Shaping a nanobody against a bacterial AsnC family regulator

The target is a bacterial transcriptional regulator of the AsnC family, or possibly one domain of it.

Its sequence is: MTNKIDSYDHVLLAAIQDDARLSQSELGERANLSTAAVNRRLKQLAKDGVIERYTANINPKSLGYGLTIVAEVKAESERADLLDEMREGFRACRQIQQCYYVTGDCDFVLIFLVQDMDQYVELTRRLFHGNNNVKAFKTLVVMDRVKAGMHVPVDKSGERS

The binder is a nanobody of 126 residues, which starts as: EVQLVESGGGVVQPGGSLRLSCAASGFTFRSYLMHWVRQAPGKGPEWVSSIFWDGKLILYADSVKGRFTISRDNSKNTLYLQMNSLRPEDTALYYCARTNFITIGNDGSLSLPDYSSQGTLVTVSS

Modelled complex:
């Protein structure tokens, strides 16, 4: 039962992504929909997996996470079981905000949020030095978080930018 | 052309102090991580200390913690190493290096590329 995402849905998604605390009445005003229609559409978008979940964005510095690090990791072997083990270890690490399996000269790109360099060094011992399938890694310390977020571009209908 | 020129080495007795300088040119100094590395006679290079671009994040090898102080002056494109309580085992050729990434070893020390600068010789002897 796949539904096409229409222009009303685009308005709702854009609004919720900016502020998930908006009431169904406020969303209805923006989208020119009744509150019942908003509720129905949001439930369908969630059921279809278009809305994965509702979360808050937290300022990392406010909780003492003043250091962002990009790690480029090269695997020794491309065996599926060994790569899956690496994925599971990375997925389980709370300090890894993002983990991507990539094309190019490395195999994984990891975005860490850490409190200080000592915390990161200890993580490298467990995640990298303590994993036989990690061939090498490079550490790039972020100088400035110019833009960091998970926003999906949501235009009104007919987007061509 | 990138240039790093070390100075301030010399002969000093155990317990003495020296201040090393590294004058940088040919690149945007404030955009790089800066390091001190030393090489004792007959030994491989040993990472000593690192300082990040804004001077706030600083790392030391265990062998020098509490005795050495790294600093940088981005307005003068200069890196410094204040060495106090010097020991005979600190005798080495000291040189500076730059990177825009780091590699962290199992013991928490940094692995750095090989260097071709002249360095400045520190000799600690009675």
């Amino acid at each position: 039962m796949t539904n096409k995402i229409d222009s009303y849905d685009h308005v709702l998604l854009a609004a919720i992504q900016d502020d998930a605390r908006l009431s169904q009445s406020e969303l209805g005003e923006r989208a020119n929909l009744s509150t019942a229609a908003v509720n129905r559409r949001l439930k369908q978008l969630a059921k279809d997996g278009v809305i994965e979940r509702y979360t808050a964005n937290i300022n990392p510095k406010s909780l003492g996470y003043g250091l962002t690090i990009v790690a480029e990791v090269k695997a020794e072997s491309e065996r599926a079981d060994l790569l899956d083990e690496m994925r599971e270890g990375f997925r389980a690490c709370r300090q890894i905000q993002q983990c991507y399996y990539v094309t190019g000269d490395c195999d994984f790109v990891l975005i860490f949020l850490v409190q200080d360099m000592d915390q990161y060094v200890e993580l490298t011992r467990r995640l990298f030095h303590g994993n036989n399938n990690v061939k090498a890694f490079k550490t790039l310390v972020v100088m400035d978080r110019v833009k960091a977020g998970m926003h999906v571009p949501v235009d009104k209908s007919g987007e061509r930018s | 052309e990138v240039q790093l020129v070390e100075s301030g080495g010399g002969v000093v007795q155990p317990g003495g102090s020296l201040r090393l300088s590294c004058a940088a040119s040919g690149f945007t100094f404030r955009s790089y991580l800066m390091h001190w590395v030393r090489q004792a006679p007959g030994k491989g290079p040993e990472w000593v200390s690192s300082i990040f671009w804004d001077g706030k994040l600083i790392l030391y090898a265990d062998s020098v913690k509490g005795r050495f102080t790294i600093s940088r002056d981005n307005s003068k494109n200069t890196l410094y190493l204040q060495m106090n309580s010097l020991r005979p085992e600190d005798t080495a050729l000291y040189y500076c290096a730059r990177t825009n990434f780091i590699t962290i070893g199992n013991d928490g020390s940094l692995s750095l590329p090989d260097y071709s600068s002249q360095g400045t010789l520190v000799t600690v002897s009675s």

On the target, the site combines helical residues, including Met117, Tyr120, Val121, Arg125 and His129, with strand residues Leu67 and Phe137 through Val141, followed by Val142 and Met143 in a loop. Numbering runs sequentially along each chain and follows no antibody scheme.

Every structure and outcome here is computed, with nothing measured in a laboratory. Each round changes the nanobody and compares the variant with the parent sequence, the best design up to that point.

1. We begin with phenylalanine 101 to histidine, asparagine 106 to histidine and aspartate 107 to glutamate. On the target, Phe101 rests against Lys138, Asn106 meets His129 and makes a backbone hydrogen bond to Arg125, and Asp107 grazes Arg125. Do variant and parent bind about equally? No, predicted binding is far worse, and the parent stays. The variant cannot be placed reliably on the target, and none of the three changes can be singled out for blame.

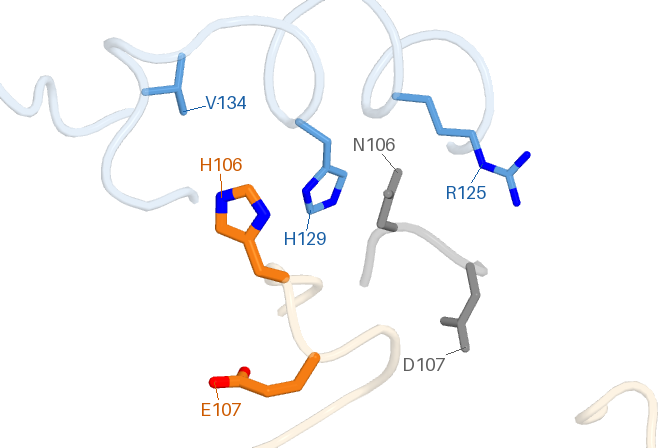
Asparagine 106 to histidine and aspartate 107 to glutamate are overlaid on the parent's pose, with old side chains gray, new ones orange, and target Arg125, His129 and Val134 blue. These views use one predicted model apiece and draw its polar contacts as dashes; the description keeps to bonds found in a majority of the models.

2. Nanobody Gly105 just brushes target His129. What does glycine 105 to tyrosine do to binding? It severely impairs predicted binding, so the change is dropped. No dependable complex emerges, perhaps because the loop cannot accommodate a large, rigid ring where it had no side chain.

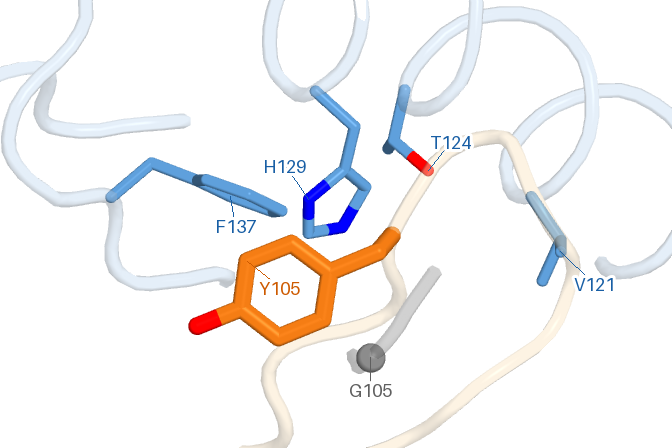
Glycine 105 to tyrosine is overlaid on the parent's pose near target Val121, Thr124, His129 and Phe137.

3. Now take tryptophan 53 to isoleucine, isoleucine 102 to serine and asparagine 106 to leucine. Trp53 covers target Val141, Val142 and Met143, Ile102 lies against target Thr139 with a hydrogen bond between their backbones, and Asn106 engages target Arg125 and His129. Is this a better binder? No, it is predicted to be much worse and is set aside. Its placement is uncertain. Shrinking two hydrophobic side chains may cost buried surface, though this round cannot separate the effects.

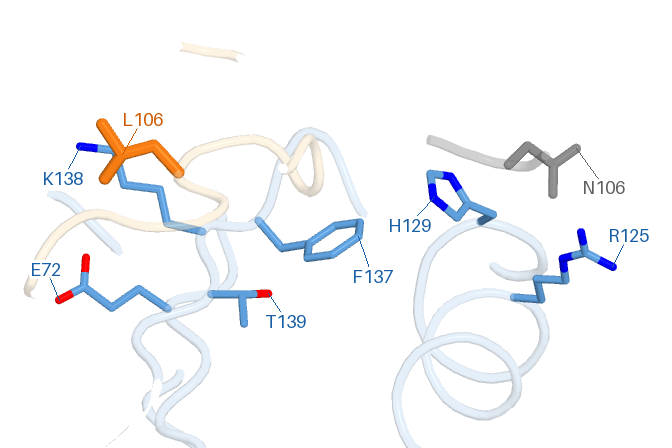
Asparagine 106 to leucine is shown on the parent's pose, with target residues including Arg125, His129 and Phe137.

4. Nanobody Asp107 makes only glancing contact with target Arg125. Does aspartate 107 to tryptophan help or hurt? It hurts predicted binding badly, and aspartate stays. There is no trustworthy pose to inspect, but a small, negatively charged residue plausibly suits the neighborhood of a positive arginine better than a bulky ring does.

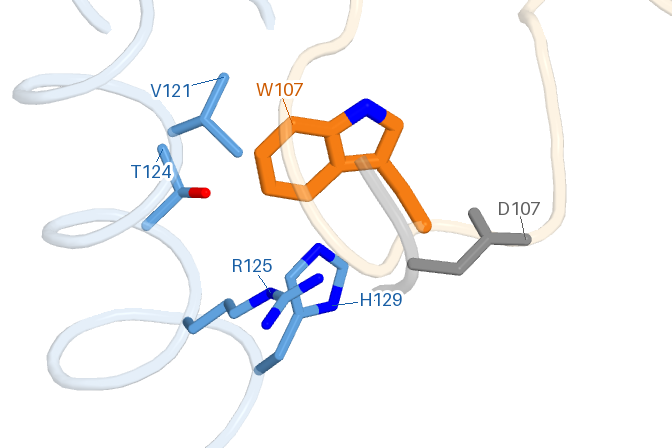
Aspartate 107 to tryptophan is superimposed on the parent's pose beside target Val121, Thr124, Arg125 and His129.

5. Consider glycine 108 to arginine, at a position that skims target Val121 and Arg125. Is it true that binding stays about the same? No, computed binding falls steeply, and we keep glycine. The variant has no well-defined position on the target. The loop may need glycine's small size or flexibility, and a positive charge near target Arg125 could add repulsion.

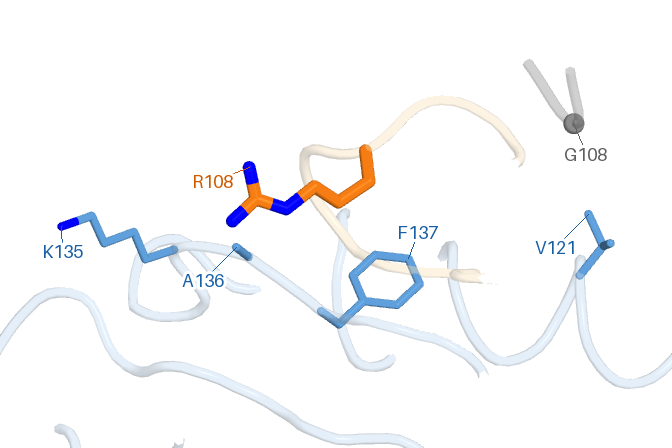
Glycine 108 to arginine is drawn on the parent's pose with target Val121, Lys135, Ala136 and Phe137.

6. Next come tryptophan 53 to tyrosine, leucine 57 to methionine and isoleucine 102 to tryptophan. On the target, Trp53 touches Val141 through Met143, Leu57 touches Leu67 and Met117, and Ile102 pairs with Thr139. How does binding fare? It is predicted to suffer greatly, so the parent stands. No reliable arrangement is found. The new residues all retain hydrophobic character, which suggests a problem of shape without locating it.

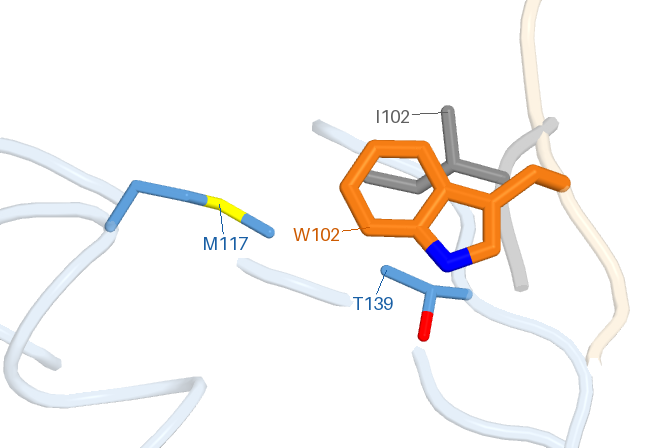
Isoleucine 102 to tryptophan appears beside target Met117 and Thr139.

7. Suppose we change only leucine 57 to isoleucine, where the nanobody leans on target Leu67 and Met117. Would you agree that this binds better? The prediction agrees, and the variant becomes the parent sequence. Ile57 keeps both partners, while nanobody Phe52 gains contact with target Met117. Moving the side chain's branch closer to the backbone may let this hydrophobic cluster fit together more closely.

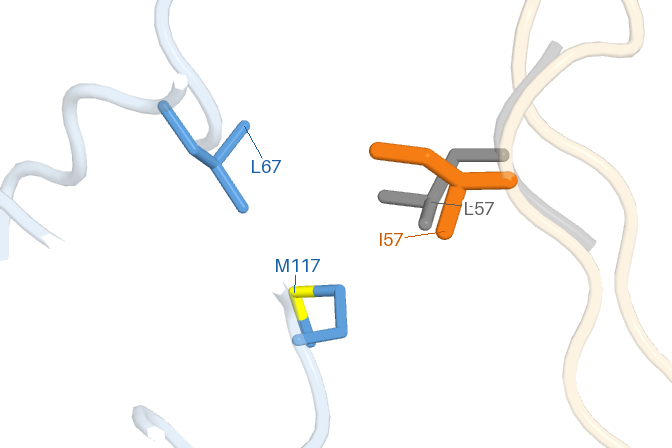
Leucine 57 to isoleucine is shown with target Leu67 and Met117.

8. Return to nanobody Asp107, at the fringe of target Arg125. Is aspartate 107 to leucine a help or a hindrance? It is a major hindrance to predicted binding and is discarded. Again the complex is poorly defined. Two differently sized hydrophobic replacements now fare badly, suggesting that aspartate's charge or polarity matters, whether to the target or to the loop's own shape.

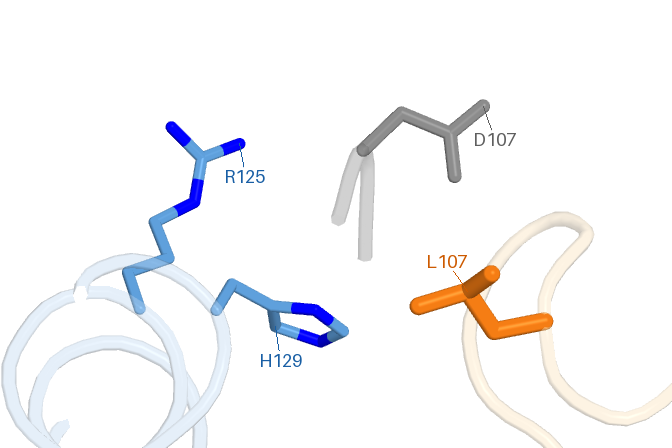
Aspartate 107 to leucine is overlaid on the parent's pose near target Arg125 and His129.

9. Nanobody Asn100 has no consistent contact with the target. Does asparagine 100 to arginine leave binding about equal? No, predicted binding improves, and Arg100 joins Ile57 in the parent sequence. The longer side chain just reaches target Met143, but so faint a contact does not explain the gain.

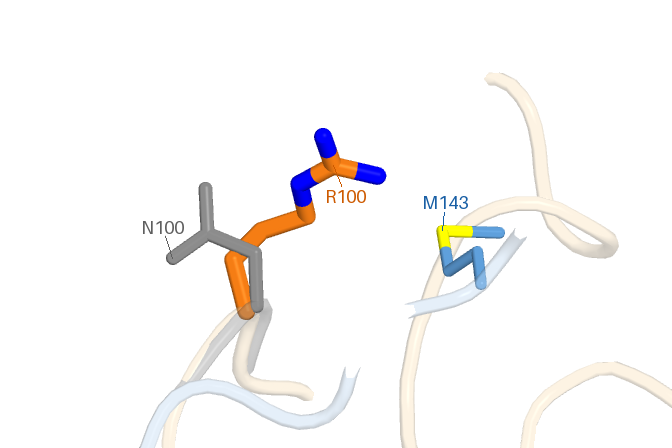
Asparagine 100 to arginine is drawn beside target Met143.

10. Nanobody Trp53 spreads across target Val141, Val142 and Met143. What follows from tryptophan 53 to leucine? Modelled binding is much weaker, so tryptophan remains. Leu53 holds only Met143 of that patch, and nanobody Phe52 loses contact with target Met117. Leucine seems too small to cover the surface and support the neighboring packing.

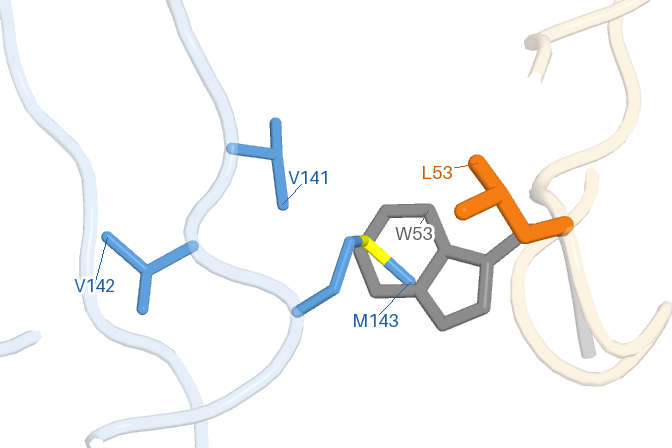
Tryptophan 53 to leucine appears with target Val141, Val142 and Met143.

11. Try tryptophan 53 to phenylalanine, over the same stretch from target Val141 to Met143. Does this make a better binder? No, it is predicted to be far worse, and the parent is retained. Phe53 reaches target Val141 and Met143 but misses Val142. An aromatic ring alone appears insufficient, and the breadth of tryptophan's fused rings probably matters.

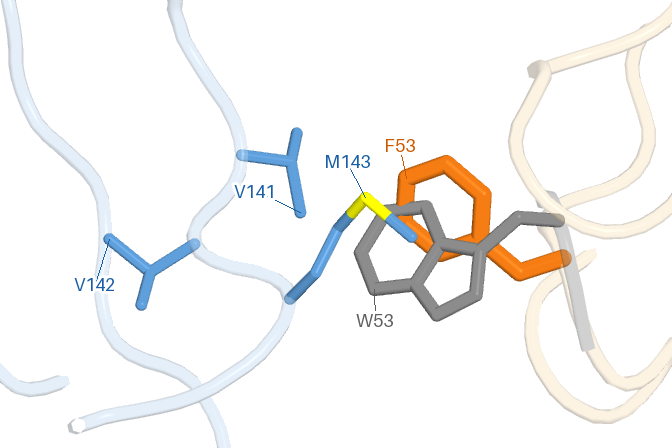
Tryptophan 53 to phenylalanine is shown against target Val141, Val142 and Met143.

12. Now combine isoleucine 102 to phenylalanine, glycine 105 to leucine and asparagine 106 to proline. In this parent, Ile102 pairs with target Thr139, Gly105 makes a backbone hydrogen bond to target His129, and Asn106 makes one to target Arg125 while touching His129. Does the combination help or hurt? It helps predicted binding, and all three changes carry forward. Phe102 preserves the contact and backbone bond with target Thr139 and adds Met117 and Val141. Leu105 only brushes target His129 and Pro106 rests against it, with the old hydrogen bonds at both positions gone. Nanobody Thr103 gains a hydrogen bond to the backbone of target Phe137. Broader hydrophobic contact and a stiffer loop could both contribute, but the credit cannot be divided.

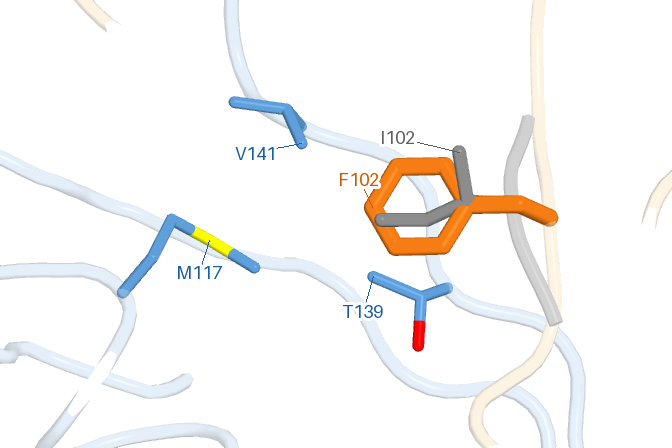
Isoleucine 102 to phenylalanine is drawn among target Met117, Thr139 and Val141.

13. Nanobody Phe102 now sits against target Met117, Thr139 and Val141. With phenylalanine 102 to tryptophan, is binding roughly unchanged? No, it drops sharply in the prediction, and phenylalanine stays. The variant lacks a credible docked position, possibly because the larger ring crowds this space and disturbs the backbone pairing with target Thr139.

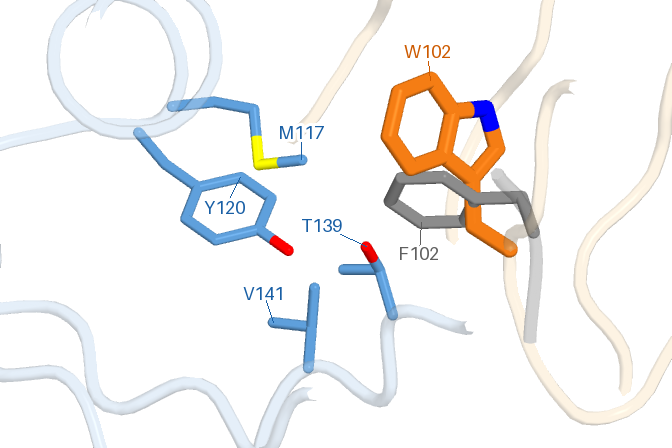
Phenylalanine 102 to tryptophan appears with target Met117, Tyr120, Thr139 and Val141.

14. Phenylalanine 102 to tyrosine adds a hydroxyl to the ring lying against target Met117, Thr139 and Val141. How would you describe the effect? Predicted binding is heavily impaired, and the change is rejected. With no secure pose, we can only infer that the hydroxyl lacks either room or a hydrogen bond partner in these largely nonpolar surroundings.

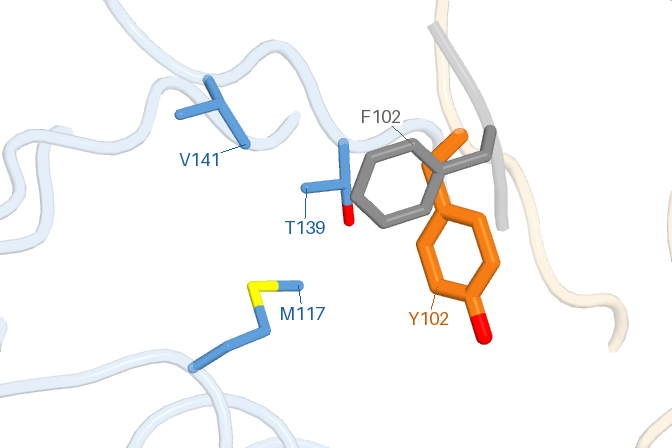
Phenylalanine 102 to tyrosine is shown beside target Met117, Thr139 and Val141.

15. Take arginine 100 to tyrosine, phenylalanine 102 to asparagine and glycine 108 to methionine. On the target, Arg100 grazes Met143, Phe102 contacts Met117, Thr139 and Val141, and Gly108 skims Val121 and Arg125. Does this variant outdo its parent? No, it is expected to bind far less well and goes no further. Its position is unresolved. Losing the ring at 102 is a plausible cause, but either accompanying change could also be responsible.

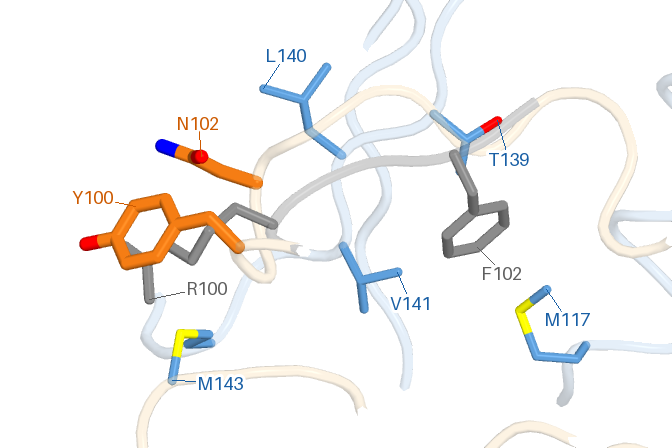
Phenylalanine 102 to asparagine and arginine 100 to tyrosine are overlaid on the parent's pose near target Met117, Thr139, Leu140, Val141 and Met143.

16. In the current parent, Trp53 lies over target Val141 and Met143. Does tryptophan 53 to serine strengthen or weaken binding? It greatly weakens computed binding, so we keep tryptophan. Ser53 retains only a trace of contact with target Met143. As with leucine and phenylalanine, a smaller side chain probably leaves too much of this hydrophobic patch uncovered.

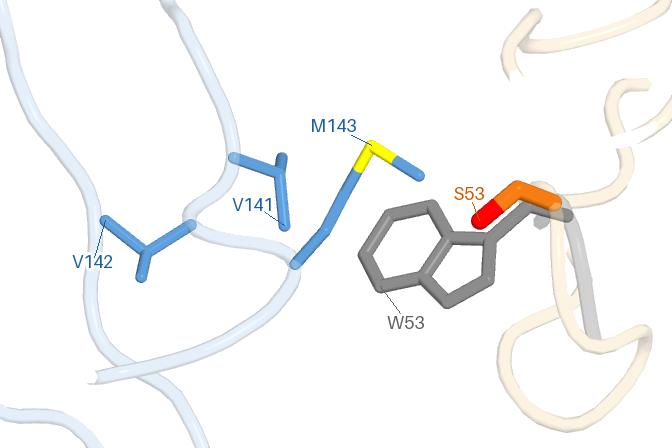
Tryptophan 53 to serine is drawn with target Val141, Val142 and Met143.

17. Nanobody Pro106 rests against target His129. True or false: proline 106 to leucine leaves binding about equal? False, the variant is predicted to bind far worse, and proline stays. Leu106 still meets target His129, and nanobody Thr103 gains packing against target Phe137, but nanobody Phe52 loses target Met117. The local contacts do not explain so large a drop. Proline's constrained backbone may be holding the loop in a useful shape.

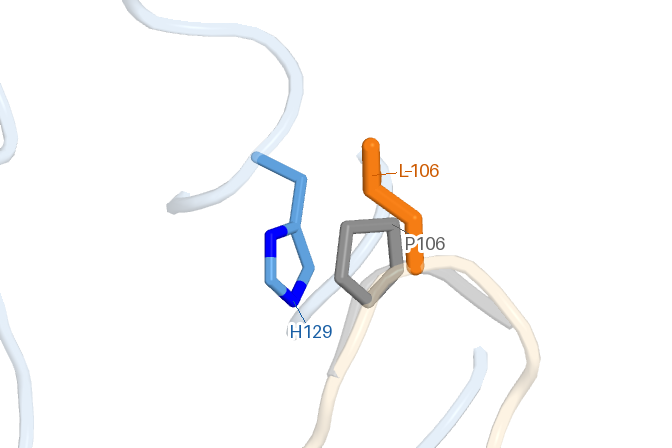
Proline 106 to leucine appears next to target His129.

18. Nanobody Ile104 nestles among target Tyr120, Val121 and Phe137 and makes a backbone hydrogen bond to target His129. Does isoleucine 104 to histidine help or hurt? It hurts predicted binding severely and is not kept. No convincing complex emerges. A flat, polar ring is probably a poor substitute for a branched hydrocarbon in this hydrophobic space between helix and strand.

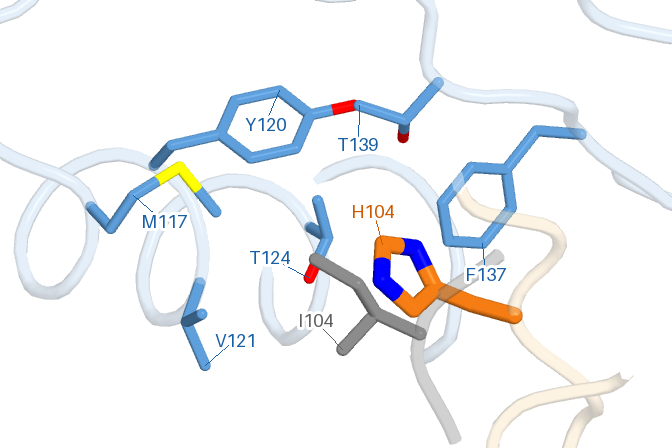
Isoleucine 104 to histidine is superimposed on the parent's pose among target residues including Tyr120, Val121 and Phe137.

The best design overall comes from round 12. It carries leucine 57 to isoleucine, asparagine 100 to arginine, isoleucine 102 to phenylalanine, glycine 105 to leucine and asparagine 106 to proline. It is predicted to bind far better than the starting nanobody, and its interface is modelled with confidence.

Its sequence is: EVQLVESGGGVVQPGGSLRLSCAASGFTFRSYLMHWVRQAPGKGPEWVSSIFWDGKIILYADSVKGRFTISRDNSKNTLYLQMNSLRPEDTALYYCARTRFFTILPDGSLSLPDYSSQGTLVTVSS

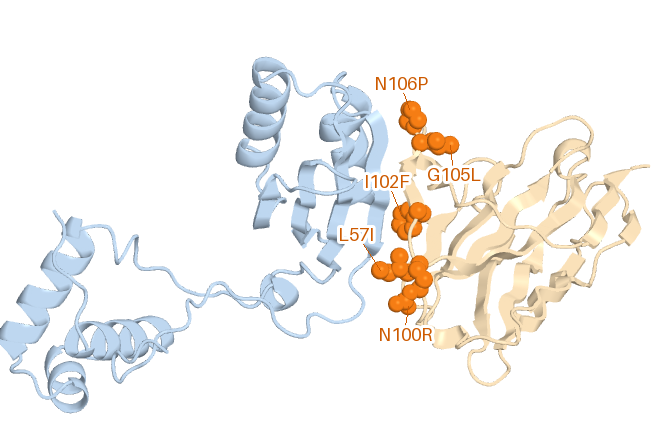
The whole final complex shows the target in pale blue and the nanobody in pale orange, with side chains that differ from the start as orange spheres.

So what does this target want from a binder? The predictions favor a closely fitted hydrophobic surface, aligned by hydrogen bonds to the target's strand. Nanobody Phe102 pairs its backbone with target Thr139 and sets its ring against Met117 and Val141. Beside it, Thr103 bonds to the backbone of target Phe137, and Ile104 offers a branched, nonpolar side chain to target Tyr120, Val121 and Phe137.

Elsewhere on the nanobody, they favor tryptophan at 53 over target Val141 and Met143, isoleucine at 57 against target Leu67, and proline at 106 beside target His129. Arginine is preferred to asparagine at 100, for reasons that remain unclear. Nanobody Phe52 and Leu59 add contact with target Met117, and Phe101 with target Lys138, though none of these is varied alone.

The predictions argue against shrinking nanobody Trp53, enlarging Phe102 or giving it a hydroxyl, and putting histidine at 104 or leucine at 106. They also disfavor tyrosine at 105, hydrophobic replacements for Asp107 and arginine in place of Gly108, so even positions that hardly meet the target deserve care.